The surface covered by this nanobody ran along a helix with both greasy and acidic side chains, across a neighbouring loop, and onto the end of the target chain. The target was a DUF3630 family protein from Colwelliaceae, possibly just one domain of it.

Target sequence: MNQAILFNDDFQYIDAQSCWCFTGMLSGARITIYIQAPKRDITDALKFELEELIEDYLEDEEPDEDNIIRLTI

Starting nanobody: EVQLLESGGGLVQAGDSLRLSCAASGRTRSIVAMGWFRQAPGKEREFVAAITVIFGTTYYADSVKGRFTISRDNAKNTVYLQMNSLKPEDTAIYYCAARTPHNNGDPRRPEDLDYWGQGTQVTVSS

Every structure and outcome here came from computation, and no affinity was measured. Positions are counted sequentially along each chain, without an antibody numbering scheme. Each round changed the binder in the best design so far, which we will call the parent.

## Round 1: position 54

The thing to know about I to N at position 54 is that it was predicted to weaken binding greatly. In CDR2, the isoleucine had rested against target E49, L53 and I73. With asparagine, the complex could not be modelled reliably, suggesting that a small polar amide suited this largely greasy patch poorly.

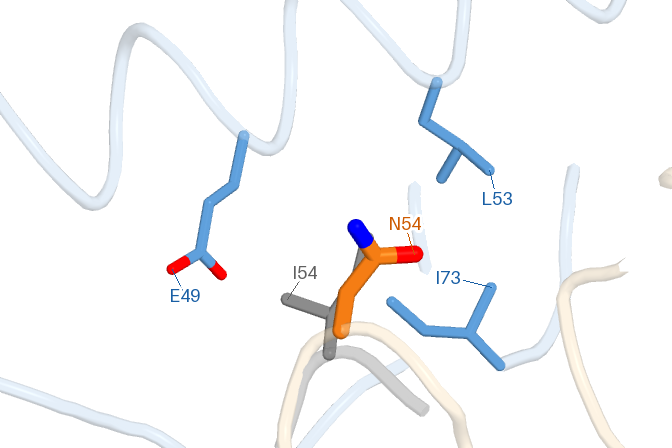
I to N at position 54 near target E49, L53 and I73, with the old side chain gray, the new one orange and the target blue. In every panel, a dashed line is a polar contact in that particular model; some don't hold up in repeat predictions, and the text doesn't count them.

## Round 2: positions 29 and 57

For R to M at position 29 with T to S at position 57, predicted affinity was far below the parent's. R29 in CDR1 had formed salt bridges with target D56 and E59, while T57 in CDR2 only brushed target P38. No dependable binding mode emerged. Losing the positive charge was a plausible cause, but the changes were not separated.

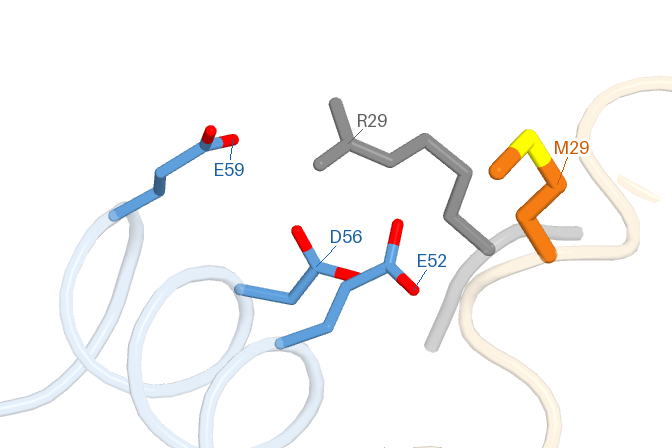
R to M at position 29, with target E52, D56 and E59.

## Round 3: position 54

Against the parent, I to E at position 54 was predicted to give a much weaker binder. The model found no trustworthy placement. Glutamate would have put a negative charge beside target E49, and probably served L53 and I73 badly too.

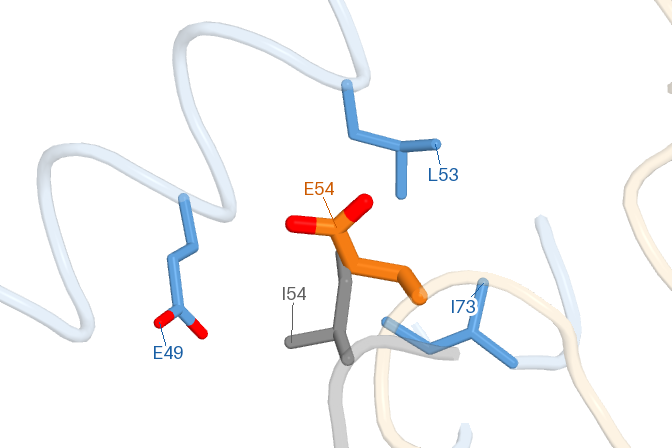
I to E at position 54, with target E49, L53 and I73.

## Round 4: positions 32 and 52

Changing V to L at position 32 and T to V at position 52 greatly weakened the predicted interaction. Both original residues, in CDR1 and CDR2 respectively, had leaned on target I73, and the variant had no reliable fit. Leucine may have crowded that spot, or the threonine hydroxyl may have been missed.

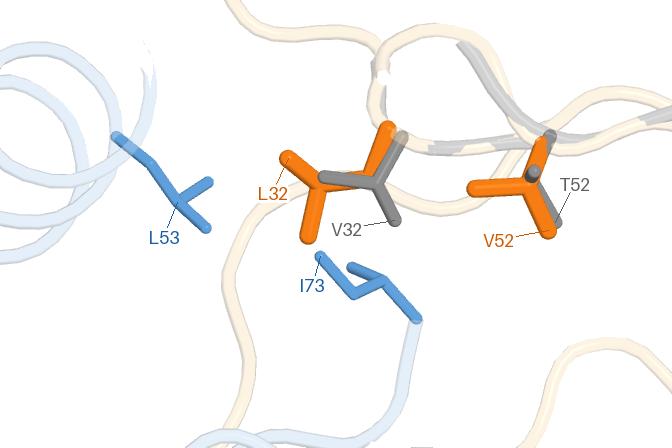
V to L at position 32 and T to V at position 52, with target L53 and I73.

## Round 5: positions 55 and 99

With F to M at position 55 and R to G at position 99, computed affinity fell far below the parent's. F55 in CDR2 had sat in a pocket of target W20, A37, P38, R40, L46 and I73, and R99 in CDR3 had hydrogen-bonded to the target backbone at T72. The complex became uncertain, and either the missing ring or the missing arginine could have been responsible.

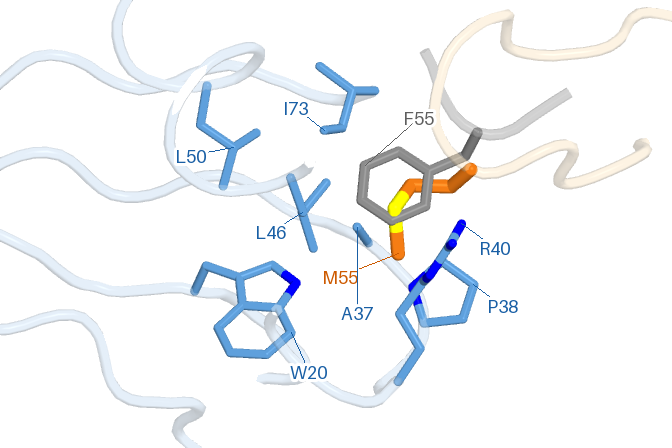
F to M at position 55, with target W20, A37, P38, R40, L46, L50 and I73.

## Round 6: position 33

Compared with the parent, A to S at position 33 gave a binder expected to be stronger. Neither side chain at this CDR1 position touched the target consistently. However, binder R27 gained a salt bridge and a backbone hydrogen bond with target D56, so the serine may have acted indirectly, through the loop's shape. This variant became the parent.

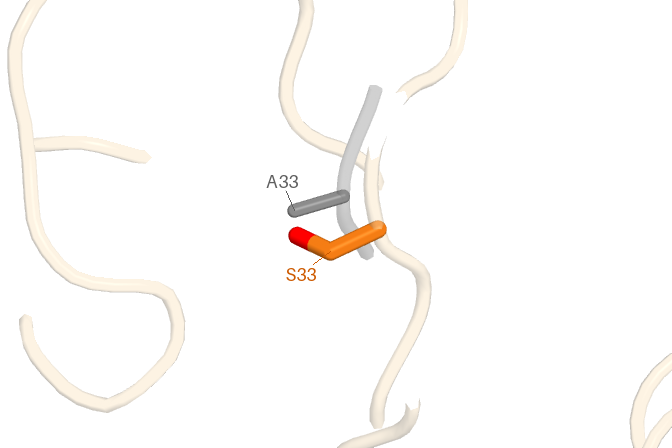
A to S at position 33, with no target residue close enough to be drawn.

## Round 7: positions 52 and 105

The pairing of T to V at position 52 with G to V at position 105 was predicted to weaken binding severely. T52 had only grazed target I73, and G105 in CDR3 had grazed target T72. No convincing complex formed. Valine at 52 had now appeared in two such variants, though never alone.

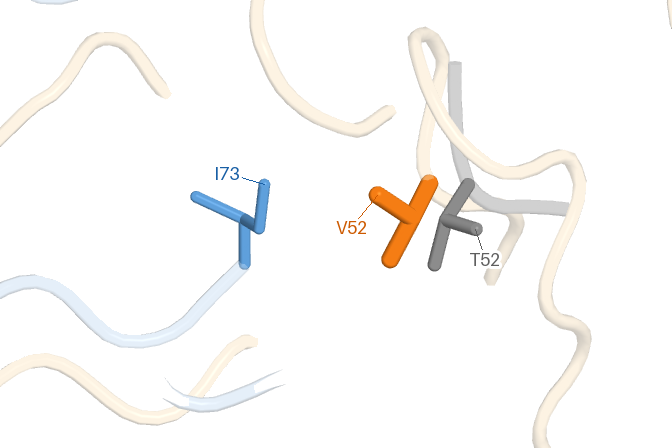
T to V at position 52, with target I73.

## Round 8: positions 55 and 105

For F to P at position 55 with G to P at position 105, predicted affinity was much lower. The variant could not be placed with confidence. It had lost the ring in the target's W20 pocket and the flexible glycine beside T72, and either proline might have distorted its loop.

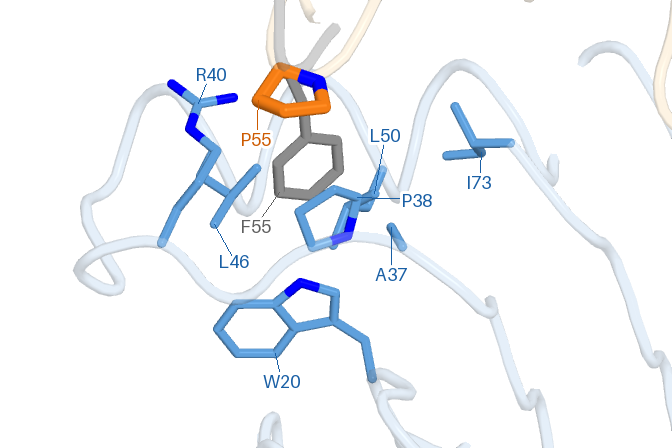
F to P at position 55, with target W20, A37, P38, R40, L46, L50 and I73.

## Round 9: position 105

Relative to the parent, G to Y at position 105 was modelled as a far weaker binder. Tyrosine made fuller contact with target T72, and binder R29 gained a salt bridge to target D56. But R27 lost its bonds to D56, and F55 lost touch with target W20. The bulky ring apparently gained local contact by disturbing the wider fit.

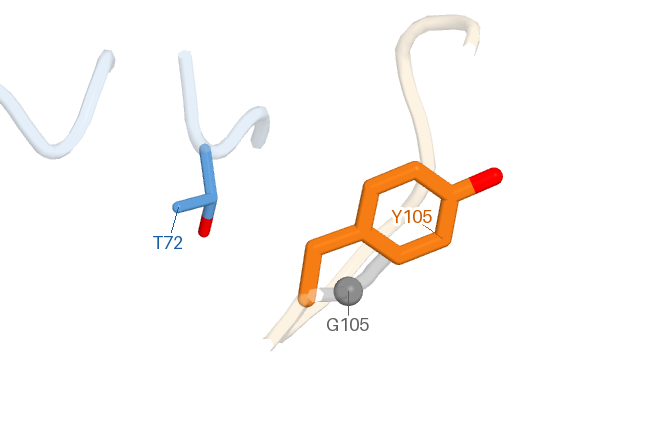
G to Y at position 105, with target T72.

## Round 10: position 54

Changing I to Y at position 54 weakened the predicted interaction. Tyrosine kept target E49, L53 and I73 and reached L46 and L50, but the position's backbone hydrogen bond to target R40 disappeared. A large ring seemed better tolerated than asparagine or glutamate, though still a poorer fit than isoleucine.

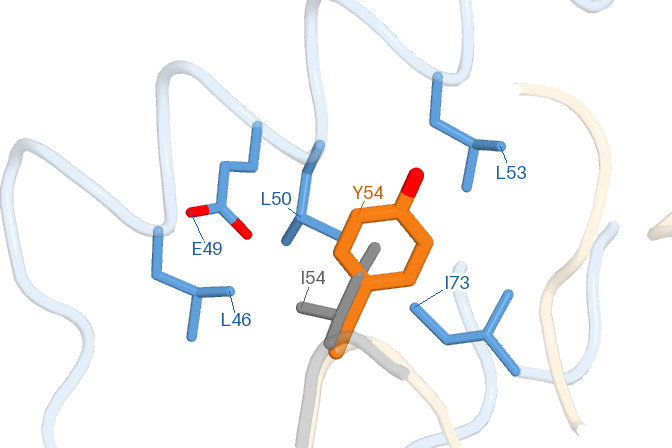
I to Y at position 54, with target L46, E49, L50, L53 and I73.

## Round 11: position 105

With G to S at position 105, predicted affinity rose above the parent's. Serine only skimmed target T72, as glycine had, and binder I54 lost contact with target I73, so the contacts did not explain the gain. A small side chain may have steadied CDR3 without crowding it. The change was carried forward.

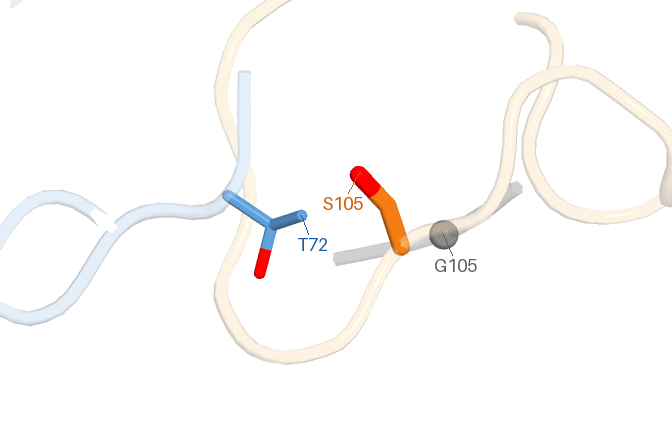
G to S at position 105, with target T72.

## Round 12: position 55

Against the new parent, F to L at position 55 was expected to give a weaker binder. Leucine retained target P38 and R40, but lost W20, A37, L46, I73 and the backbone hydrogen bond to R40. Although greasy, it was probably too small to fill the pocket.

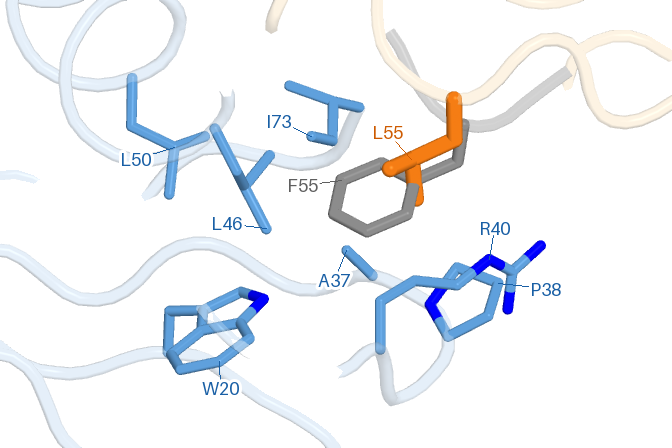
F to L at position 55, with target W20, A37, P38, R40, L46, L50 and I73.

## Round 13: position 30

The S to N change at position 30 was predicted to weaken the interaction. In CDR1, serine had lightly touched target D56, and asparagine extended this faint contact to Y57 and D60. Meanwhile binder R27 lost its bonds to D56, and F55 lost its hydrogen bond to target R40. Those losses probably outweighed the extra reach.

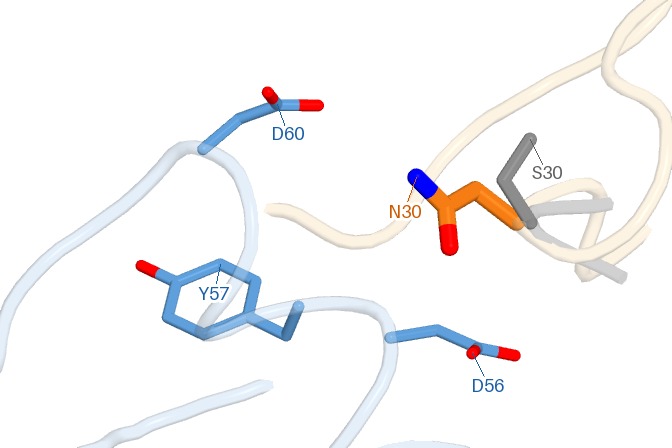
S to N at position 30, with target D56, Y57 and D60.

## Round 14: position 105

For S to F at position 105, computed affinity was far lower than the parent's. Phenylalanine still only grazed target T72, while binder H102 lost its backbone pairing with T72 and R27 let go of target D56. As with tyrosine, a ring here seemed to unsettle contacts elsewhere.

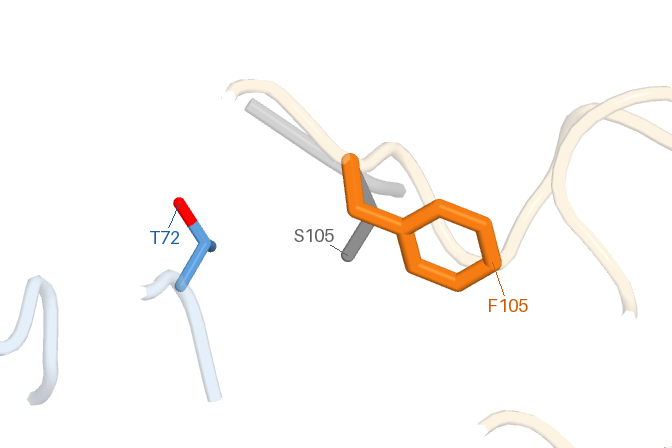
S to F at position 105, with target T72.

## Round 15: position 55

Compared with the parent, F to P at position 55 was predicted to bind much more weakly. No reliable complex emerged, this time with proline as the only change. Proline could neither reach across the pocket like phenylalanine nor donate a backbone hydrogen bond, and it may have bent CDR2.

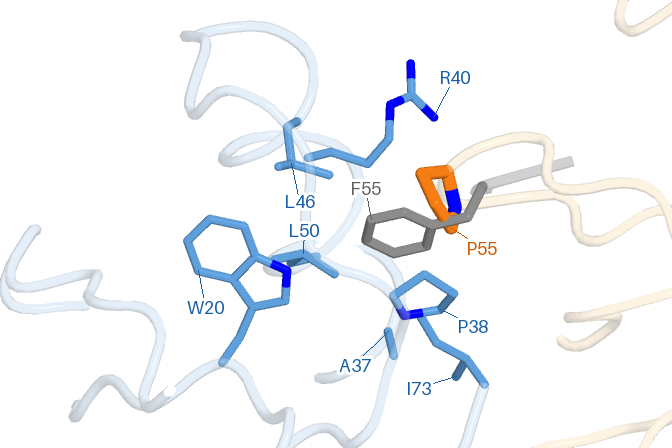
F to P at position 55, with target W20, A37, P38, R40, L46, L50 and I73.

## Round 16: positions 55 and 105

Together, F to W at position 55 and S to R at position 105 greatly weakened predicted binding. Both the pocket residue and the serine beside target T72 had grown, and the model could not settle on a complex. Arginine fitted the pattern of poorly tolerated bulk at 105, but this round could not assign the cause.

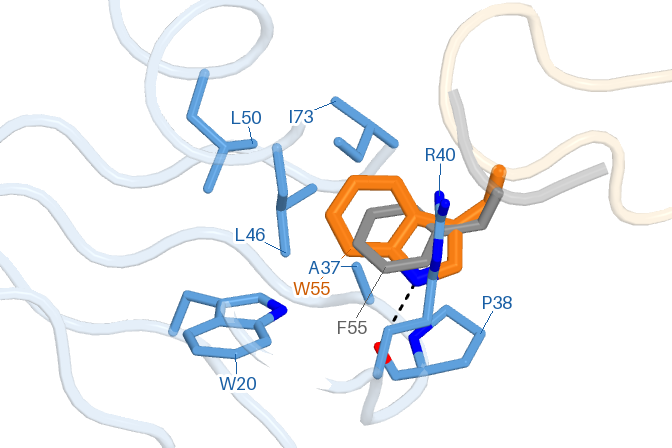
F to W at position 55, with target W20, A37, P38, R40, L46, L50 and I73.

## Round 17: position 101

With P to V at position 101, predicted affinity was lower. In CDR3, proline had lain against target L71, and valine added L53 and Y57. Yet binder R27 lost its links to target D56 and E59. Proline's rigidity may have mattered more than the added greasy contact.

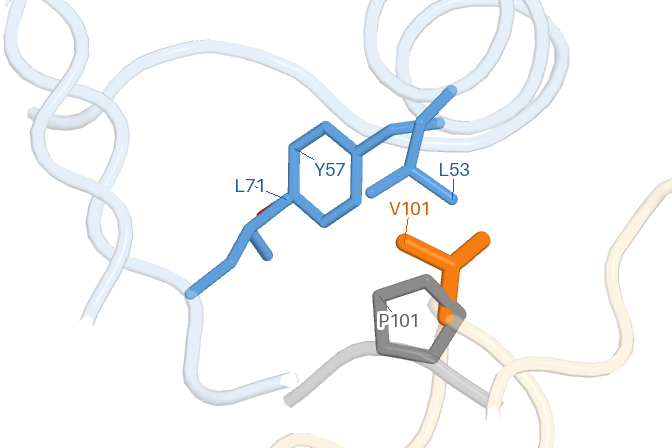
P to V at position 101, with target L53, Y57 and L71.

## Round 18: positions 55 and 102

Against the parent, F to W at position 55 with H to R at position 102 was predicted to give the stronger binder. Tryptophan kept phenylalanine's pocket neighbours and added target I35, I42 and L50. Hydrogen bonds to the target backbone at P38 and I73 replaced the one to R40, and binder T52 also bonded to the I73 backbone. In CDR3, R102 gave up histidine's backbone pairing with target T72 and only brushed Y57, E61, R70 and L71. Binder R27 lost its links to D56 and E59, so these were evidently dispensable here.

Fuller occupation of the pocket was the likeliest explanation, although neither change was tested alone. The result also pointed toward R105 as the trouble in round 16. Both changes were kept.

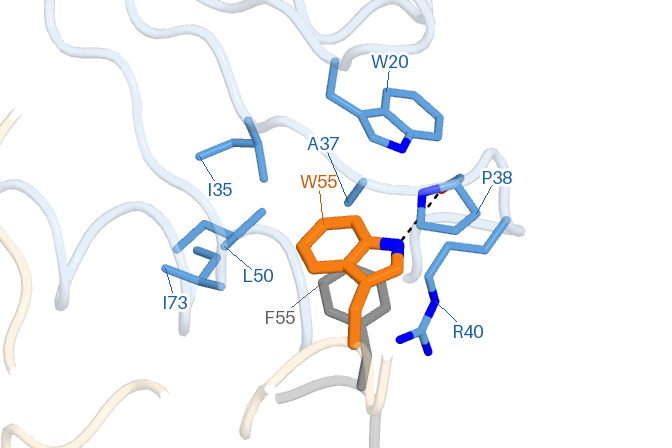
F to W at position 55, with target W20, I35, A37, P38, R40, L50 and I73.

## What the target wants

The best design combined A to S at position 33, F to W at position 55, H to R at position 102 and G to S at position 105. It was predicted to bind far better than the start, with a confidently modelled interface.

Final nanobody: EVQLLESGGGLVQAGDSLRLSCAASGRTRSIVSMGWFRQAPGKEREFVAAITVIWGTTYYADSVKGRFTISRDNAKNTVYLQMNSLKPEDTAIYYCAARTPRNNSDPRRPEDLDYWGQGTQVTVSS

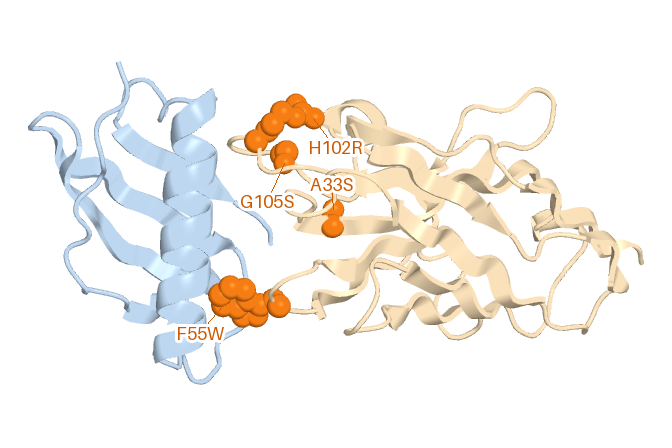
The whole final complex, with the target pale blue, the binder pale orange and the side chains that differ from the start as orange spheres.

The predictions favored a large aromatic residue at binder position 55, filling the pocket around target W20 and L46, and isoleucine beside it at 54. V32 and T52 helped enclose target I73, and R29 supplied a positive charge opposite target D56. In CDR3, P101 lay against target Y57, while R99, N103 and N104 hydrogen-bonded to the target backbone at I68, R70 and T72. Serine was favored at 33 and 105, with little or no direct contact.

The predictions argued against asparagine, glutamate or tyrosine at 54, leucine or proline at 55, bulk at 105, asparagine at 30 and valine at 101. Extra contact at one position was often not enough when it came with losses elsewhere in the interface.